Designing a minibinder against DNA polymerase III subunit delta

The target is DNA polymerase III subunit delta from Rhodobacterales.

Target sequence: MQDILSLLHTLKRPRLLIRAARIGAQDYQRTAHLPRLLGYGALPRTGPALMRLMEIEAELNARREASDAGYSIARHVELLVAMMGEARVLRSAGQT

Starting binder sequence: SIEELEAEIEELAKRLLGLAKDELKTYASFEDSEEEDEEAGAKKSPRERMIIRAAAHAAAAFVKARFAGSRRRLEELRRFLRRFLRAV

Predicted structure:
């Protein structure tokens, strides 16, 4: 598996979505956010959670690009918020 | 109902994002926001910056209000979106 932080470094999305997610990440709480995004159950560790979020986000982003009726802006921002929150935790844990 | 309120807010948010449609083609790095300043600065007007800020804050507020289960926050957000869309 590639270094997930390196993958995030190269990830580009519409600036508007990134800006919204950065604002929302200030209030990110994994216990509140991850059940809605990954399913109810035991909370995964940060690395696995981030990988799963990236997979789901990539699928949703493809729907945005295709103008799919199933695309939800709120859902997309939720995923990006969680990705930013988990990445922040991973950086802190990995650097310490 | 809260479900109807959320659906209305989603629709209002879509309308607001439609006003910033060209900005959805401007991409930013997930990690570093400094890269987009050069590209965005060439096309930004005060009005475009205002719309982009409003859309970003509205989306973040919507996500927060949904997780809090706060009808009050959702009603405040709906009021803000309606007022903002009327003004632009």

All structures and binding outcomes described here are predicted by computation, and none is measured in an experiment.

1. The binder substitution p.Ser29Val leaves the modelled interaction about as strong as in the starting design, which remains the parent sequence. On the binder's strand, Ser29 hydrogen-bonds to the backbone of target His9. Valine instead pairs its backbone with target Leu11 and touches Leu11, Lys12, Arg13 and Ile18. Nearby, however, binder Thr26 loses its backbone bond to target Arg15, so gains and losses may cancel.

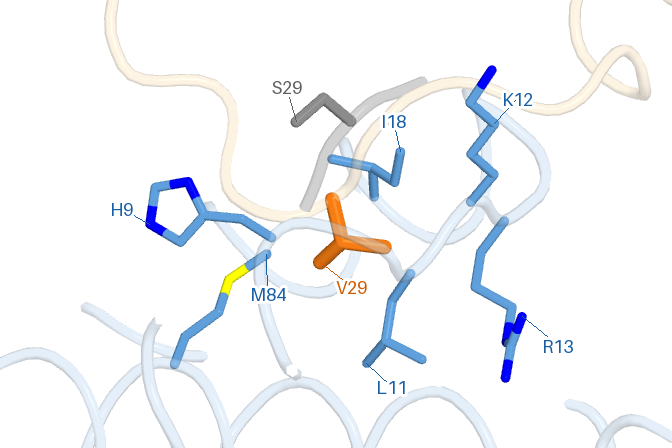
Binder p.Ser29Val, with the old side chain in gray, the new one in orange, and target residues including His9, Leu11 and Ile18 in blue. The close-ups each come from a single predicted structure, whose polar contacts are dashed; the text counts only contacts that most of the models share.

2. The candidate p.Glu31Leu + p.Ala56Leu is computed to be unfavorable. In the parent sequence, loop residue Glu31 hydrogen-bonds to target His9 and forms a salt bridge with Arg91, while binder Ala56, in helix 4, rests against target Arg19 and Ala20. The variant cannot be placed reliably on the target. Lost polar bonds or crowding at position 56 could each be responsible.

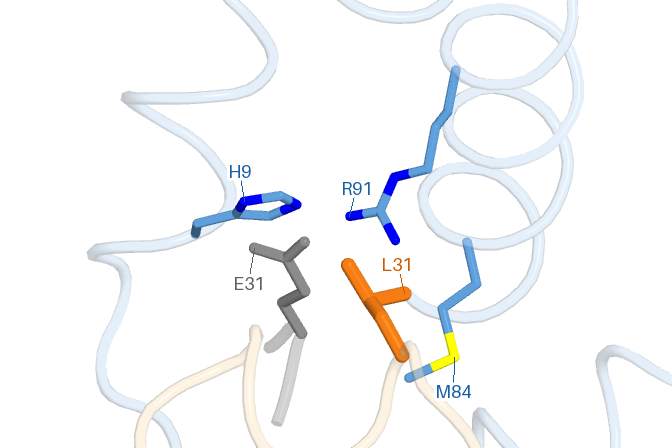
Binder p.Glu31Leu with target His9, Met84 and Arg91.

3. With p.Lys44Tyr + p.Ile52Leu, the modelled interaction gets weaker. Binder Lys44 lies in a loop near the similarly charged target Arg15, and binder Ile52, in helix 4, only grazes target Leu16 and Arg19. Removing a repulsion might seem helpful, but no dependable binding geometry emerges, and the effects of the two substitutions cannot be separated.

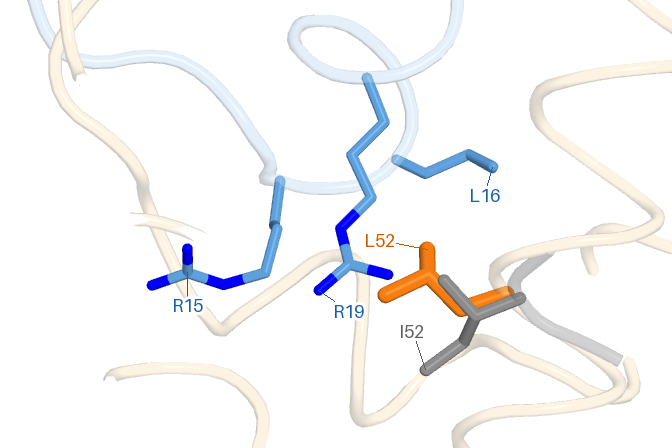
Binder p.Ile52Leu beside target Arg15, Leu16 and Arg19.

4. Introducing p.Ser33Asn makes little difference to predicted binding, and the parent sequence stays. Serine and asparagine alike only brush target Arg22 from this binder loop. Exchanging small polar side chains at the edge of the interface probably changes too little to matter.

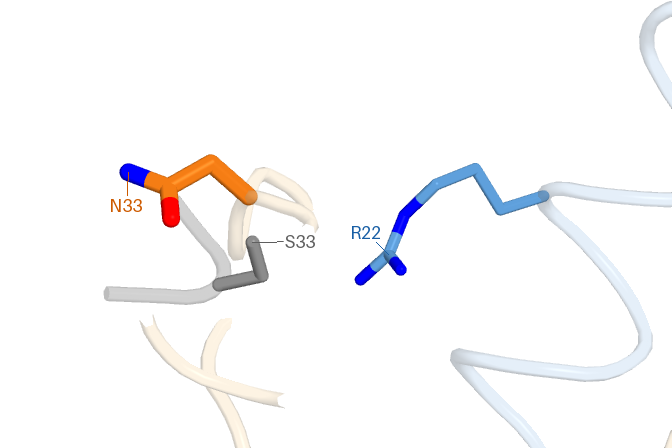
Binder p.Ser33Asn near target Arg22.

5. On its own, p.Lys44Ile is predicted to destabilize the complex. It removes the positive charge near target Arg15, yet leaves the binder's placement uncertain. Both candidates that replace this loop lysine therefore fare worse, which its contacts do not explain. One possibility is that the loop needs a flexible, charged residue here to hold its shape.

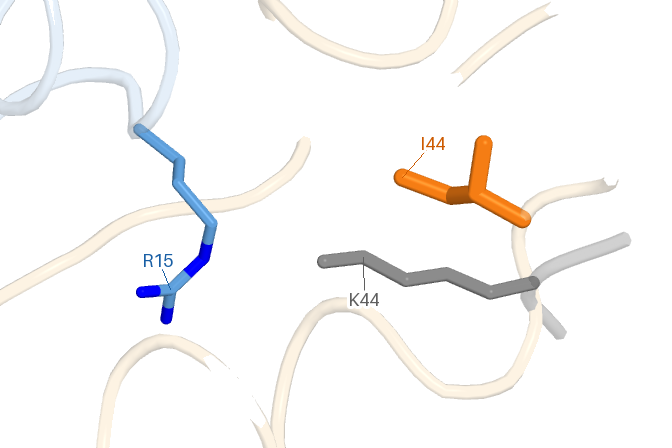
Binder p.Lys44Ile alongside target Arg15.

6. The charge reversal p.Lys64Glu is computed to be unfavorable. From binder helix 4, Lys64 lies against target Asp27 and forms a salt bridge with it. Glutamate puts two negative charges together instead, the likely cause of the decline. A new salt bridge between binder Asp37 and target Arg19 apparently fails to compensate.

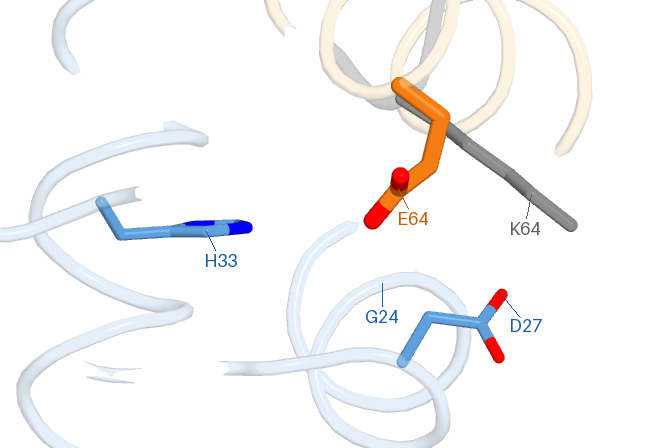
Binder p.Lys64Glu with target Gly24, Asp27 and His33.

7. The modelled interaction holds about steady with p.Glu10Leu, which is not carried forward. Glu10, in binder helix 1, hydrogen-bonds to the backbone of target Ile73, whereas leucine finds no lasting partner. Binder His57 also loses touch with target Ile23. Neither contact seems essential in this background.

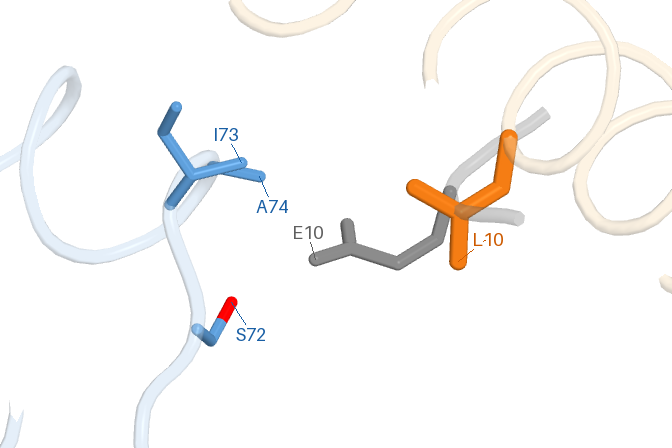
Binder p.Glu10Leu near target Ser72, Ile73 and Ala74.

8. Together, p.Thr26Gly + p.Ser33Thr are predicted to destabilize the complex. Both sit in binder loops, where Thr26 makes a backbone hydrogen bond with target Arg15 and Ser33 hardly reaches target Arg22. The variant yields no trustworthy bound structure. Glycine can make the same backbone bond, but its flexibility may loosen the approach to the strand. A contribution from position 33 cannot be excluded.

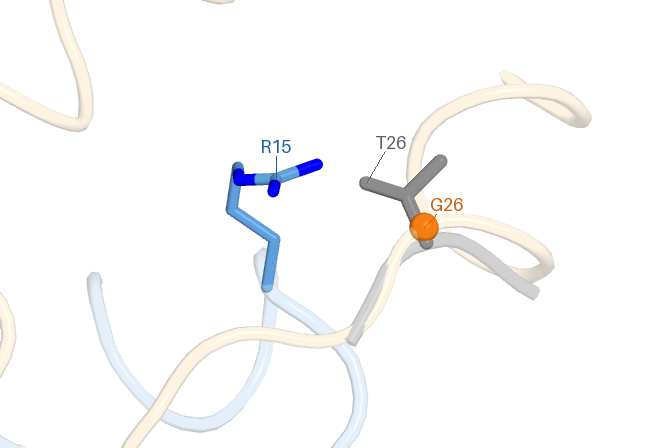
Binder p.Thr26Gly beside target Arg15.

9. For p.Phe30Met + p.Val63Lys, the modelled interaction gets much weaker. In the parent sequence, loop residue Phe30 fills a hydrophobic pocket of target Leu8, Leu11, Leu80, Met83 and Met84, and binder Val63, in helix 4, meets target Val77 and Glu78. How the variant would sit is unclear. Flexible methionine may fit the pocket poorly, or lysine may be costly to bury, but neither is tested alone.

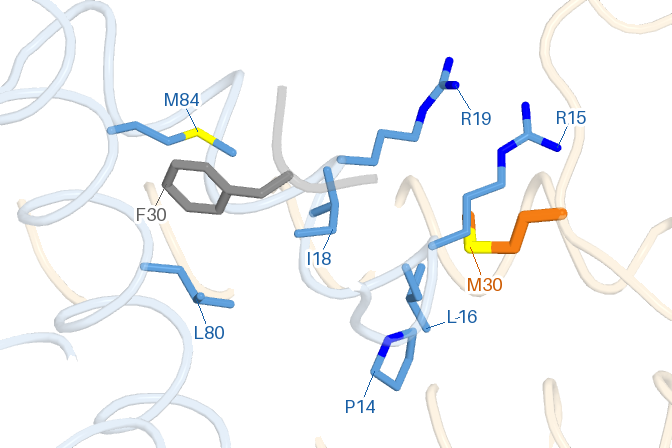
Binder p.Phe30Met, with the variant overlaid on the parent's pose, shown with target residues including Ile18, Leu80 and Met84.

10. The substitution p.Val63Met is computed to be roughly neutral and is set aside. Methionine keeps the contact with target Glu78 and reaches Val81 in place of Val77. Binder position 63 thus appears to have room for a longer nonpolar side chain, though exchanging one valine partner for another brings no evident gain.

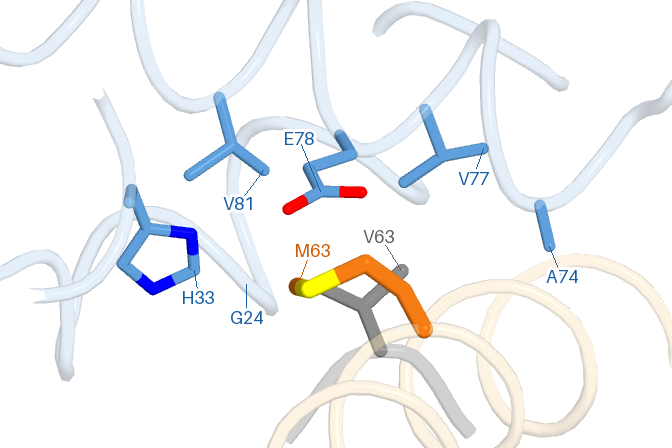
Binder p.Val63Met among target residues including Val77, Glu78 and Val81.

11. The candidate p.Ala13Leu is predicted to stabilize the complex greatly and becomes the parent sequence. Neither alanine nor leucine makes a persistent target contact from this site in binder helix 1, so the contacts do not explain the gain. The larger side chain may improve the binder's own packing and help hold its helices in position.

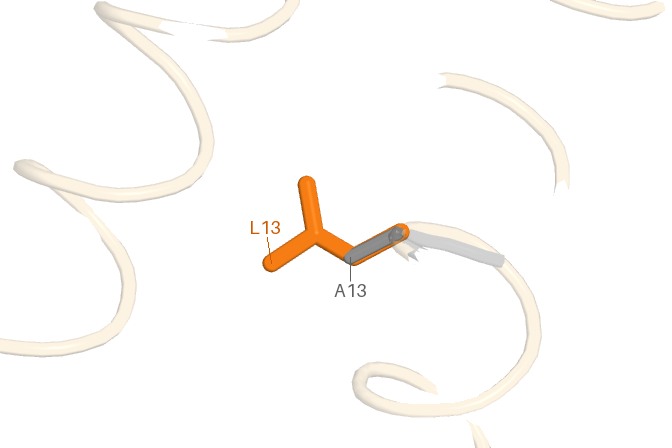
Binder p.Ala13Leu, with no target residue close enough to be drawn.

12. Predicted binding is essentially unchanged by p.Phe67Gln, so the parent sequence stands. Phe67, in binder helix 4, leans on target Ala32 and His33, while glutamine touches His33 and Arg36 and hydrogen-bonds to Glu78. Meanwhile, binder Arg66 loses its salt bridge to target Glu78, and binder Ser29 its bond to target His9. An aromatic ring seems dispensable here.

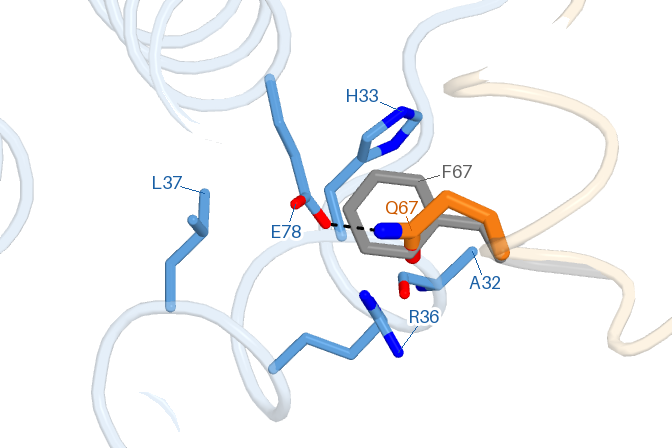
Binder p.Phe67Gln with target Ala32, His33, Arg36, Leu37 and Glu78.

13. With p.Leu17Phe, the modelled interaction gets much stronger, and the substitution joins Leu13 in the parent sequence. Like leucine, phenylalanine reaches from binder helix 1 to target Leu16 and Ile73. Now binder Leu13 and Lys14 also meet target Ile73, and binder Glu10 gains a hydrogen bond to the backbone of target Ala74. The broader ring plausibly seats the whole helix better on this hydrophobic patch.

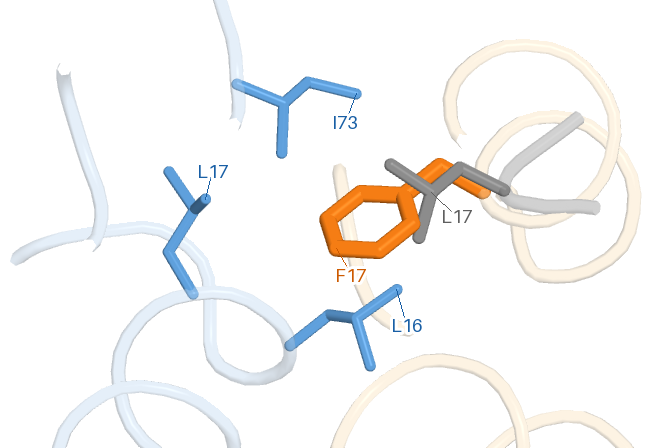
Binder p.Leu17Phe beside target Leu16, Leu17 and Ile73.

14. Another charge reversal, p.Asp32Lys, is computed to be about neutral and is not kept. Binder loop residue Asp32 has a backbone hydrogen bond to target Arg22, which lysine merely skims, and binder Ala40 loses contact with target Arg15. Unlike position 64, this site has no salt bridge to break, which may explain its tolerance.

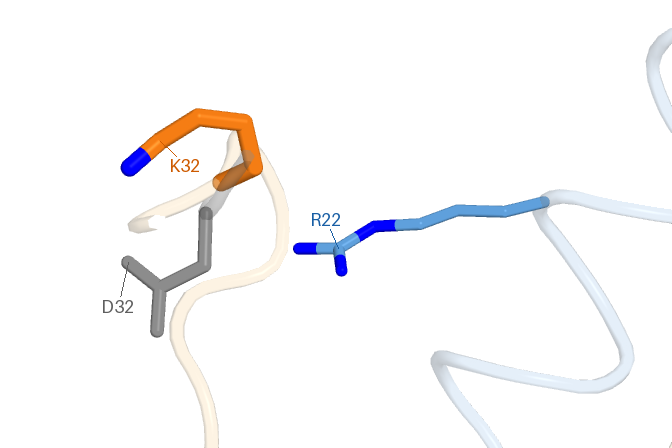
Binder p.Asp32Lys near target Arg22.

15. The pair p.Phe30Leu + p.Phe67Val is computed to be favorable, and both enter the parent sequence. Binder Leu30 retains the pocket contacts of phenylalanine and adds target Ile18, though the backbone bond to Leu11 disappears. Binder Val67 keeps target Ala32, His33 and Arg36 but gives up Leu37 and Glu78, and the salt bridge from binder Arg66 to target Glu78 is lost. Branched leucine may suit the pocket better, but the credit belongs to the pair.

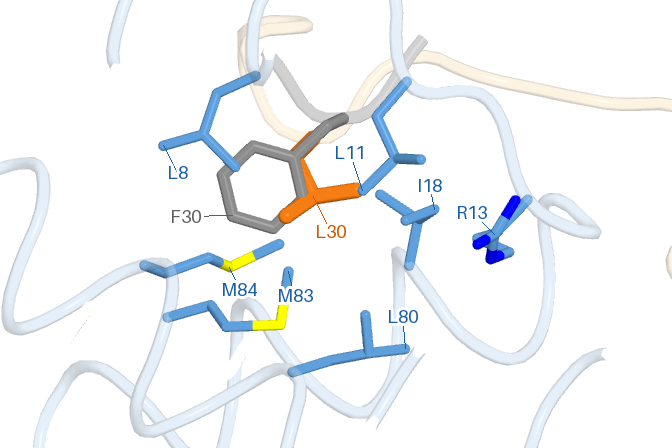
Binder p.Phe30Leu among target residues including Leu8, Leu11, Ile18, Leu80, Met83 and Met84.

16. Adding p.Ala28Val leaves the modelled interaction much the same, and alanine stays. Either residue on the binder's strand pairs its backbone with target Arg13 and touches Arg15 and Ile18. The extra methyl groups find no new partner, suggesting that backbone pairing is this position's main role.

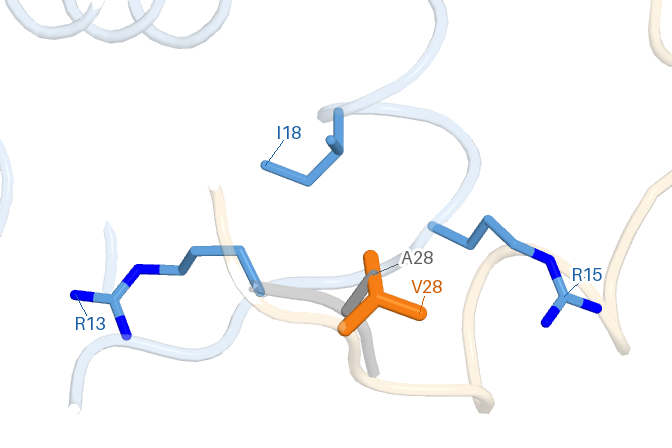
Binder p.Ala28Val with target Arg13, Arg15 and Ile18.

17. The combination p.Glu23Leu + p.Val67Phe is predicted to destabilize the complex and is dropped. Glu23, in binder helix 2, forms salt bridges with target Arg15 and Arg19 and backbone hydrogen bonds with Arg15 and Leu16. Leucine keeps none of these. The restored binder Phe67 gains target Glu78 but loses Ala32, and binder Tyr27 no longer bonds to target Arg64. Losing the glutamate is a plausible cause, although the candidate also undoes half of a favorable pair.

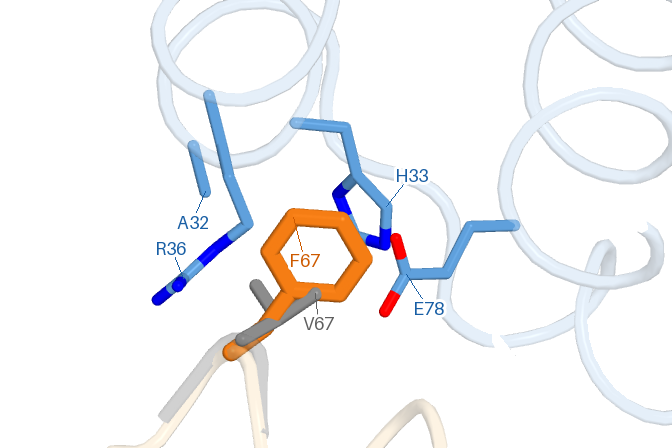
Binder p.Val67Phe beside target Ala32, His33, Arg36 and Glu78.

The best design overall is candidate 15, which carries p.Ala13Leu + p.Leu17Phe + p.Phe30Leu + p.Phe67Val. Its modelled interaction is much stronger than that of the starting design, and its interface is predicted with confidence.

Final binder sequence: SIEELEAEIEELLKRLFGLAKDELKTYASLEDSEEEDEEAGAKKSPRERMIIRAAAHAAAAFVKARVAGSRRRLEELRRFLRRFLRAV

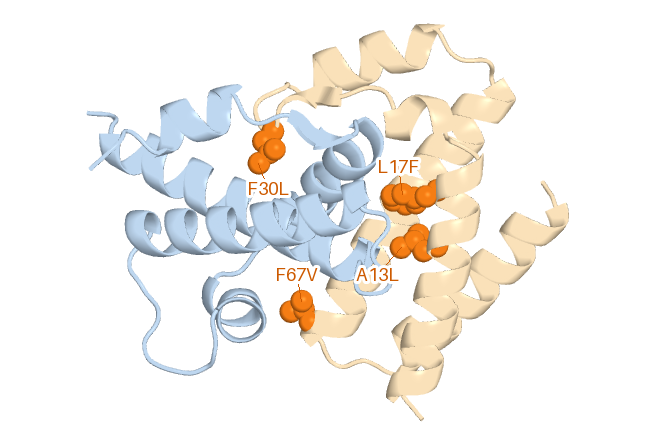
The whole final complex, with the target in pale blue, the binder in pale orange and the side chains that differ from the start as orange spheres.

Against this target, the predictions favor large hydrophobic side chains in binder helix 1. Phe17 covers target Leu16 and Ile73, and binder Leu13 may help partly by supporting the fold. They also favor binder Leu30 in the pocket around target Leu11, Leu80 and Met84, together with binder Val67 beside target His33. Binder position 63 accepts nonpolar valine or methionine, and position 28 maintains its backbone pairing with alanine or valine.

Around these contacts, the predictions favor complementary charges. The clearest case is binder Lys64 opposite target Asp27. Paired substitutions also suggest keeping binder Glu23 by target Arg15 and Arg19, and binder Glu31 by target His9 and Arg91. Binder positions 10, 29, 32 and 33 tolerate the single substitutions tried.

In the binder, the predictions argue against a negative charge at position 64 and a hydrophobic replacement for Lys44. Less certainly, because each comes with a second substitution, they also argue against glycine at 26, methionine at 30, leucine at 56 and lysine at 63.